The nanobody covered a patch of strands and neighbouring loops, with a helix at its edge, on an archaeal DUF371 domain-containing protein. This surface mixed exposed hydrophobic side chains with polar and charged ones.

Target sequence: MKNNSLYEVIFAHGHKNILASHKTTIEFTKDLELSKKGDCIVAVASSKSLIELNDEFKKRLKKNNSKLAIIIEIEGLTEKIIANGTPKLLLSNTREIVIRKSDYIDDRTLAIKADKAACDLSANLRKKLKDPKKIVKITLWIN

Starting nanobody: QVQLQESGGGLVQPGGSLRLSCAASGTIRNTLMLGWYRQAPGKERELVASITLRDSAWYAESVEGRFTISRDNVKNTLYLQMNSLKPEDTAMYYCRDYERGSWGQGTQVTVSS

This is the structural model for those sequences.
């Protein structure tokens, strides 16, 4: 049986300084430290960066009009974000993953035209993200 | 599923050291994140340390600088080196594989004068 590489899993932590107030992006980072200036960051100590994503997953994401679901789960609460991939993605950054409502692309960009940014996560989920002892599970799913 | 078995707990005086081991029944070479938890009497289980596939470690503030998490992918074993132990470190210690959702059975650490 061929395993279909349609999804990726990333584990990360909450952090006491997570605000999740940014209006246009969501970010996950490998960094352990976070100041309150990082208002797009919703998870730290990420187990993967963009460059570490599976090659087949990257190929599927880079197809025209690809659709990506990003599922963020912490302590039984979930949030689903829908966004697009594009052939223009670089997927090469070694520390950060950014999901954007806009169509701007840099080497941190996982997806564009997202339907939610950090500020759009539910209040209960954002509250749980403030606990650094809580593990955040992030599932990336390509349709 | 991977089965996990903790060992290395015991009774120790304050300031002492213990090394906990967590043996896995299968490979952990590709496990994205492993962690150590502890549960003191009357308290909820809490995360103490985690380690990623690339050996990046996270520590709870209460143990930072005293505990060291490490993994040996050849021996399929996760470790927790605990130095400068304090009475508040007394707890049952558990390891966890986040990708496969496994818990170990636990090993008791007791720090008392």
């Amino acid at each position: 049986m061929k395993n279909n590489s349609l999804y990726e899993v990333i584990f990360a932590h909450g952090h006491k300084n997570i605000l999740a107030s940014h209006k246009t992006t969501i970010e996950f980072t490998k960094d352990l430290e976070l100041s309150k200036k990082g208002d797009c960051i919703v998870a730290v100590a990420s187990s993967k960066s963009l460059i570490e994503l599976n090659d087949e997953f990257k190929k599927r994401l880079k197809k025209n009009n690809s659709k990506l679901a990003i599922i963020i789960e912490i302590e039984g609460l979930t949030e689903k974000i829908i966004a697009n991939g594009t052939p223009k993605l670089l997927l090469s950054n070694t520390r950060e993953i950014v999901i954007r409502k806009s169509d701007y692309i840099d080497d941190r960009t996982l997806a564009i035209k997202a339907d939610k940014a950090a500020c759009d996560l539910s209040a209960n989920l954002r509250k749980k993200l403030k606990d650094p002892k809580k593990i955040v599970k992030i599932t990336l799913w390509i349709n | 599923q991977v089965q996990l078995q903790e060992s290395g707990g015991g009774l120790v005086q304050p300031g002492g050291s213990l090394r906990l081991s967590c043996a896995a029944s299968g490979t952990i070479r590709n496990t994205l994140m492993l962690g150590w938890y502890r549960q003191a009497p009357g308290k909820e289980r809490e995360l103490v340390a985690s380690i990623t596939l690339r050996d990046s470690a996270w520590y709870a503030e209460s143990v930072e600088g005293r505990f060291t998490i490490s993994r040996d992918n050849v021996k399929n074993t996760l470790y927790l080196q605990m130095n400068s132990l304090k009475p508040e470190d007394t707890a049952m210690y558990y390891c966890r594989d986040y990708e496969r959702g496994s818990w170990g059975q636990g090993t008791q650490v007791t720090v008392s004068s």

Residues are numbered sequentially along each chain, not by an antibody scheme. All structures and changes in binding described here were computed, and none was measured. Each mutant was made from, and compared with, the best design up to that point, called the parent. Edits always refer to the nanobody.

## Mutant 1: L32E

The nanobody's Leu32, in CDR1, packed against the target's Val9, Phe11 and Lys48. Replacing it with glutamate improved predicted binding, and this mutant became the parent.

Glu32 gave up Val9 but still lay against Phe11 and Lys48, and it formed a salt bridge with the lysine. Glutamate has a short nonpolar stem and a charged tip, so it probably preserved useful packing while answering a nearby positive charge.

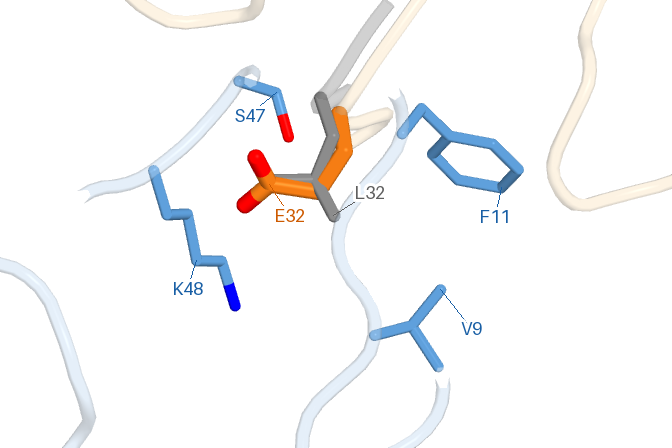
L32E is shown near the target's Val9, Phe11 and Lys48, with the old side chain gray, the new one orange and target residues blue. Each close-up shows one of several predicted models, with close polar atoms joined by dashes; the text follows the consensus of the predictions, so the two can differ.

## Mutant 2: W58T

Trp58, in CDR2, spread across the target's His13, Leu32, Pro132 and Lys133. With threonine in its place, the mutant scored far below the parent and was dropped.

No reliable bound arrangement emerged, so there were no new contacts to read. A small side chain presumably could not span the surface that the broad indole ring had covered.

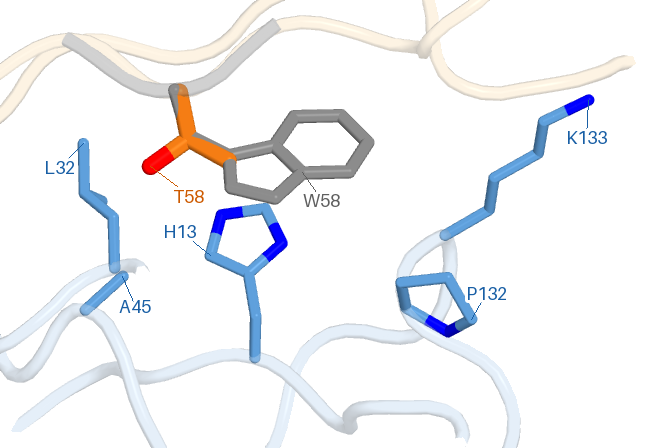
W58T is overlaid on the parent's pose beside the target's His13, Leu32, Pro132 and Lys133.

## Mutant 3: T52I

This edit put isoleucine in place of CDR2's Thr52, which rested on the target's loop residue Ser47. Predicted binding was sharply reduced, so threonine stayed.

The mutant could not be placed on the target with confidence. Isoleucine keeps threonine's branched shape but is larger and has no hydroxyl, and either difference might have been awkward against a polar loop.

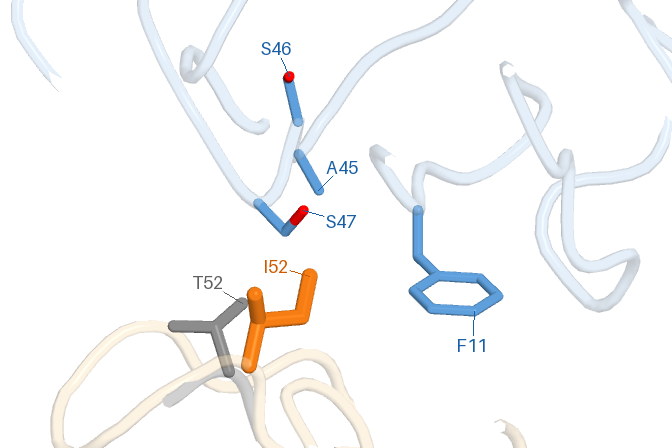
T52I is shown with the target's Ala45, Ser46 and Ser47.

## Mutant 4: S50T, T52V and W58S

Three CDR2 residues changed together. Ser50 had hydrogen-bonded to the target's His13, Thr52 had touched Ser47, and Trp58 had covered the patch from His13 to Pro132 and Lys133. The combination underperformed badly in silico and was discarded.

Its binding geometry was uncertain. Given W58T, losing the tryptophan may have been enough, but the separate effects of these edits could not be untangled.

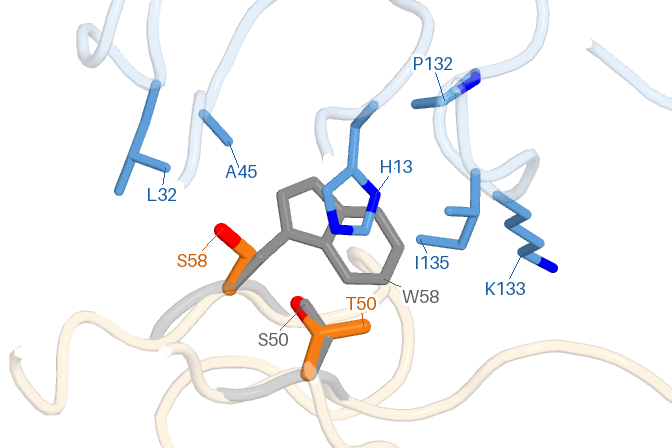
W58S and S50T are overlaid on the parent's pose near the target's His13, Leu32, Pro132 and Lys133.

## Mutant 5: M33H

Met33, in CDR1, lay against the target's Phe11. Exchanging it for histidine was expected to hurt greatly, and the parent was kept.

The prediction gave no dependable complex. Methionine is flexible and nonpolar, able to mould itself to an aromatic neighbour, and a rigid, polar ring may have fitted that space poorly.

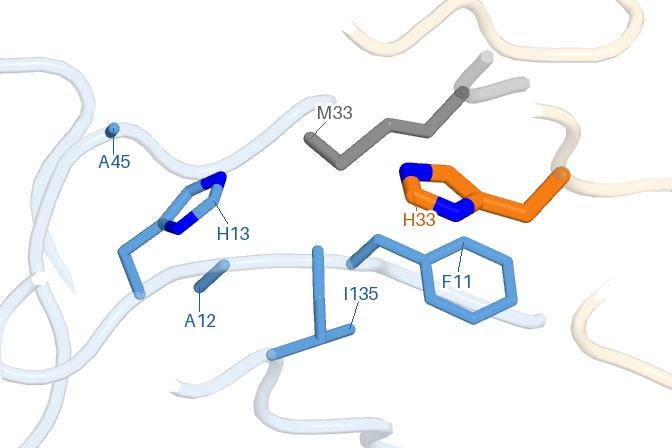
M33H is shown among the target's Phe11, Ala12, His13 and Ile135.

## Mutant 6: T52N

Thr52, the nanobody residue resting on the target's Ser47, became asparagine. This mutant scored well below the parent and was set aside.

Asn52 only grazed the target's Ser46 and Ser47. Since both a polar and a nonpolar replacement had fared badly, the position probably depended on threonine's particular size and shape more than on polarity alone.

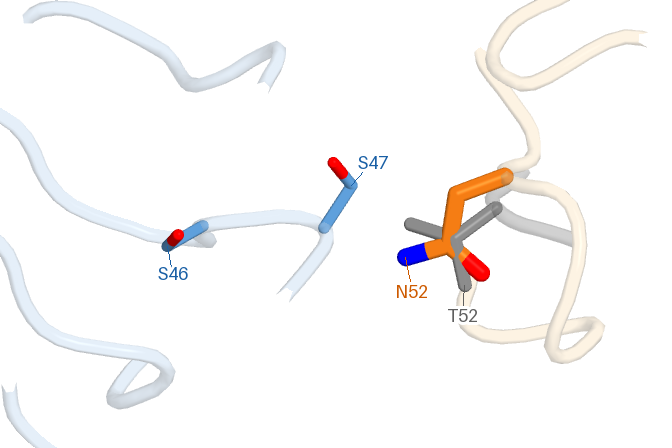
T52N is shown next to the target's Ser46 and Ser47.

## Mutant 7: Y98H

Tyr98, in CDR3, packed against the target's Phe11 and Ile135 and was changed to histidine. Predicted binding was essentially unchanged, so the parent remained.

His98 touched the same residues, and the nanobody's Glu32 picked up a contact with the target's Ser47. A smaller flat ring apparently served about as well here, suggesting that tyrosine's hydroxyl was dispensable.

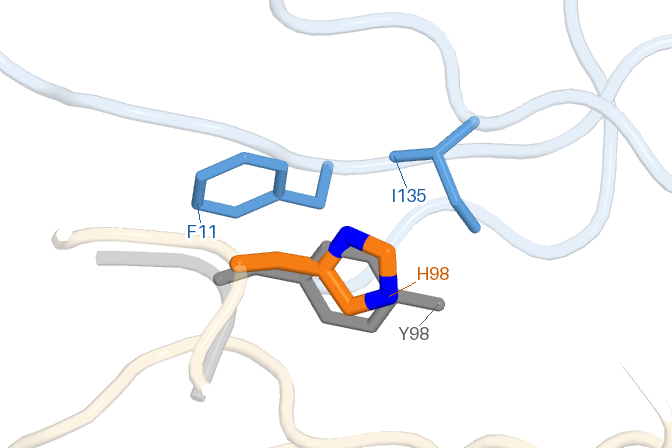
Y98H is shown against the target's Phe11 and Ile135.

## Mutant 8: E99Q

The next CDR3 residue, Glu99, also lay against the target's Phe11. Its conversion to glutamine outperformed the parent in silico and was carried forward alongside L32E.

Gln99 made the same contact, so the contacts alone did not explain the gain. One plausible reason is that partly burying a charge without a partner is costly, and a neutral amide of similar shape eased that cost beside the phenylalanine.

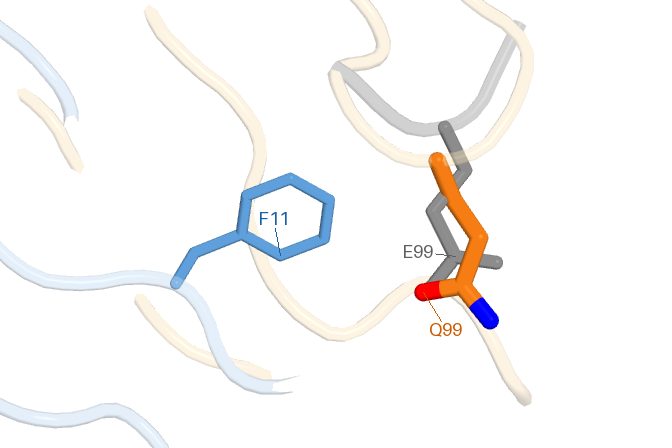
E99Q is shown beside the target's Phe11.

## Mutant 9: A57I

Ala57, in CDR2, only brushed the target's Leu32. Enlarging it to isoleucine reduced predicted binding, and the edit was not kept.

Ile57 came no nearer to real packing on that leucine. The extra bulk bought no interface, though the contacts did not reveal why it carried a penalty.

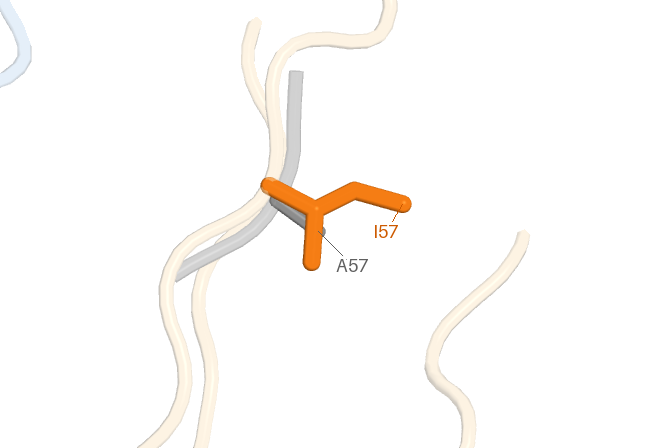
A57I is shown with no target residue close enough to be drawn.

## Mutant 10: S56E

Ser56, another CDR2 residue at the fringe of the target's Leu32, was replaced by glutamate. The mutant scored about level with the parent, which stayed in place.

Glu56 formed a salt bridge with the target's Lys30 but also came close to the target's negatively charged Glu52. Attraction and repulsion may have cancelled, and exposed salt bridges often contribute little because water competes for both partners.

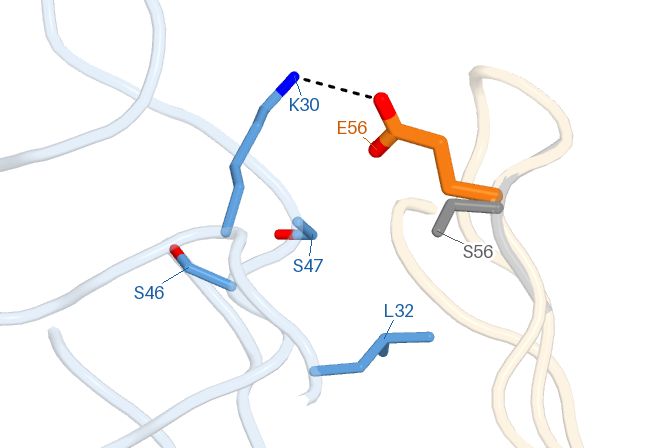
S56E is shown near the target's Lys30, Leu32, Ser46 and Ser47.

## Mutant 11: M33Y

Tyrosine was tried in place of Met33, which packed on the target's Phe11. The mutant fell far below the parent in silico and was rejected.

Tyr33 actually reached more of the target, touching Phe11, Ser47 and Ile135 and hydrogen-bonding to His13. However, the nanobody's Arg54 lost a hydrogen bond to the backbone of the target's Ser47. The bulky ring may have pushed the surrounding interface out of register. As with histidine, a rigid ring seemed a poor substitute for methionine, whatever contacts it added.

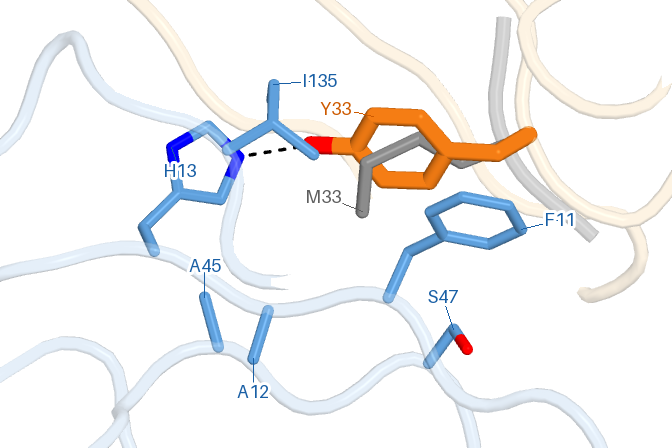
M33Y is shown among the target's Phe11, His13, Ser47 and Ile135.

## Mutant 12: A57L

Ala57, with its marginal contact to the target's Leu32, was changed to leucine. This edit was expected to hurt, so alanine was retained.

Leu57 remained barely in touch with the target. Elsewhere, the nanobody's Glu32 gained packing and a hydrogen bond with the target's Ser47, which left the decline unexplained by contacts. Both larger side chains may have sat less comfortably within the nanobody itself.

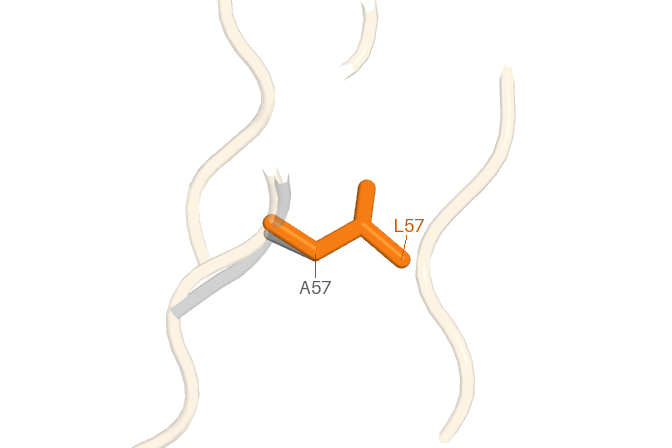
A57L is shown without target residues, as none lies close enough.

## Mutant 13: S50T, S56E and Y98F

In the parent, Ser50 hydrogen-bonded to the target's His13, Ser56 skimmed the target's Leu32, and Tyr98 lay on Phe11 and Ile135. Changing them to threonine, glutamate and phenylalanine improved predicted binding, and all three edits passed into the new parent.

Thr50 kept the hydrogen bond and added packing against His13, Glu56 paired with Lys30, and Phe98 held the tyrosine's contacts. An extra methyl group at position 50 and a less polar ring at 98 could each have suited their neighbours. S56E had been neutral alone, but no single edit could be credited with the gain.

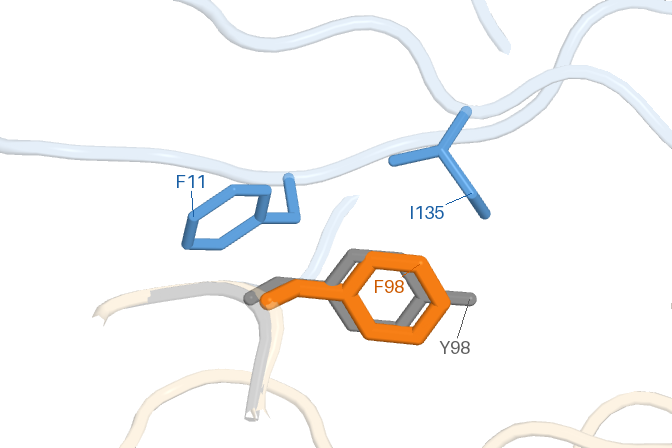
Y98F is shown against the target's Phe11 and Ile135.

## Mutant 14: E32M, R54Y and E56P

The nanobody's Glu32 had paired with the target's Lys48 and touched Phe11, while Glu56 had paired with Lys30. Arg54, in CDR2, had packed and formed a salt bridge with the target's helix residue Glu52, also hydrogen-bonding to the Ser47 backbone. Replacing all three greatly reduced predicted binding, and the parent stood.

No trustworthy docking remained. The edits removed complementary charges together, and proline may also have distorted CDR2, so the loss could not be assigned to one position.

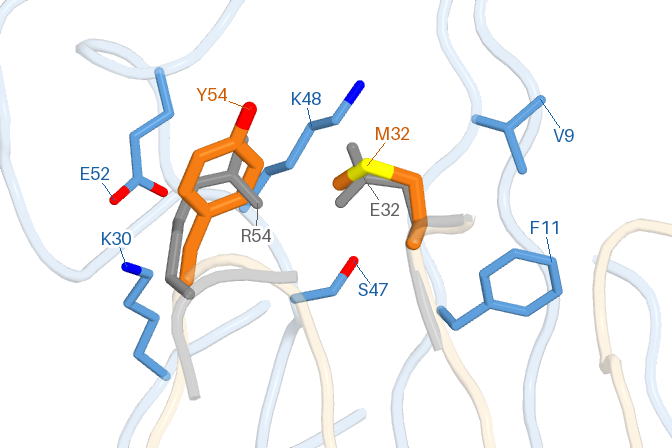
E32M and R54Y are overlaid on the parent's pose near the target's Phe11, Ser47, Lys48 and Glu52.

## Mutant 15: W58A

Trp58, which in this parent covered the target's His13, Pro132 and Lys133, was trimmed to alanine. The mutant underperformed by a wide margin in silico and was not pursued.

The complex could not be modelled convincingly. Together with W58T, this suggested that the large ring was an anchor that small side chains, polar or not, could not replace.

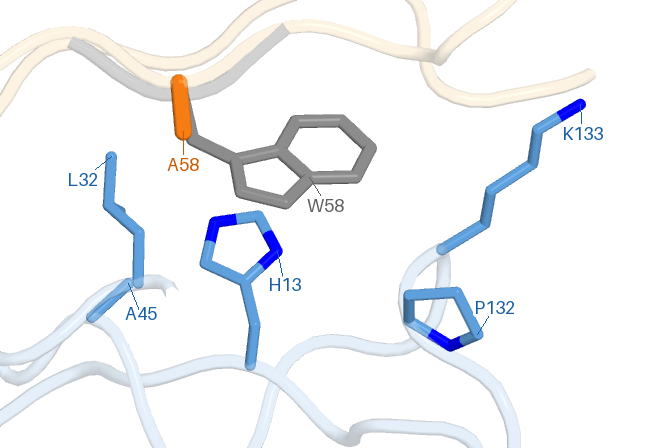
W58A is overlaid on the parent's pose beside the target's His13, Pro132 and Lys133.

## Mutant 16: T50V, R54K and F98Y

Thr50 had packed on and hydrogen-bonded to the target's His13, Arg54 had linked Glu52 and the Ser47 backbone, and Phe98 had lain on Phe11 and Ile135. Valine, lysine and tyrosine in their places scored far below the parent, and none was kept.

Despite the conservative edits, no clear binding mode was found. Tyrosine had been accommodated at position 98 earlier, making the other two likelier causes. Valine lacks threonine's hydroxyl, and lysine keeps arginine's charge without its broad hydrogen-bonding head.

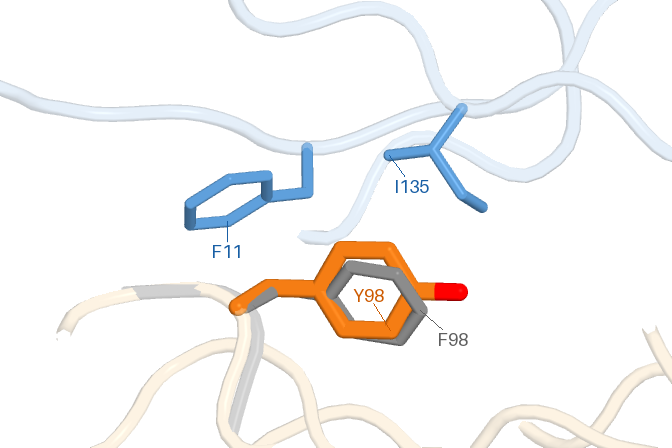
F98Y is overlaid on the parent's pose next to the target's Phe11 and Ile135.

## Mutant 17: T50L

Thr50, the nanobody's hydrogen-bonding partner for the target's His13, became leucine. The edit was expected to hurt severely, so the parent was retained.

The mutant's position on the target was unresolved. Leucine both removed the hydroxyl shared by serine and threonine and added bulk, and either change could have disrupted the fit against His13.

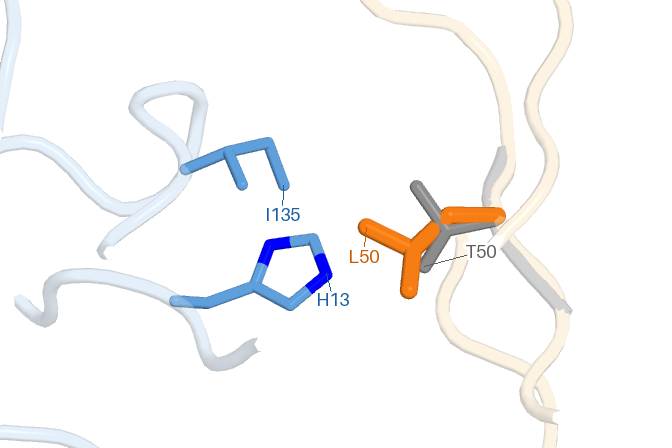
T50L is overlaid on the parent's pose near the target's His13 and Ile135.

## The resulting design

The best design overall was mutant 13, carrying L32E, S50T, S56E, Y98F and E99Q. It scored far above the starting nanobody, and its interface was predicted with confidence.

Final nanobody: QVQLQESGGGLVQPGGSLRLSCAASGTIRNTEMLGWYRQAPGKERELVATITLRDEAWYAESVEGRFTISRDNVKNTLYLQMNSLKPEDTAMYYCRDFQRGSWGQGTQVTVSS

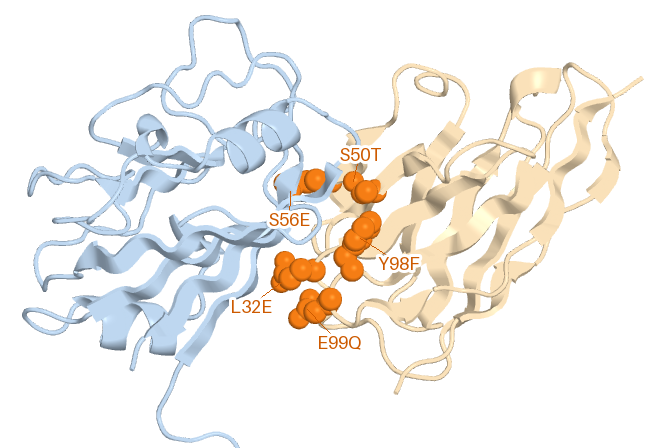
The final complex is shown with the target pale blue, the nanobody pale orange and the side chains that differ from the start as orange spheres.

The predictions favored nonpolar or neutral partners around the target's Phe11 and Ile135: flexible methionine at nanobody position 33, a ring at 98, and glutamine over glutamate at 99. Around the target's His13, they favored a small hydroxyl-bearing residue at 50 and tryptophan at 58, reaching to Pro132 and Lys133. Threonine at 52 best suited the target's Ser47 loop.

Complementary charges surrounded this centre. Glutamate at nanobody position 32, facing the target's Lys48, had the clearest support. Arg54 met the target's Glu52 but was never edited alone, and Glu56 met Lys30 with no predicted benefit by itself. The framework residues Glu46, paired with the target's Lys133, and Leu47, packed on Lys133 and Ile135, went untested.

On the nanobody, the predictions argued against shrinking Trp58, putting rings at 33, swapping Thr52 for isoleucine or asparagine, placing a bulky nonpolar residue at 50, or enlarging Ala57. They favored modest edits that matched the local charge and polarity while preserving the existing fit.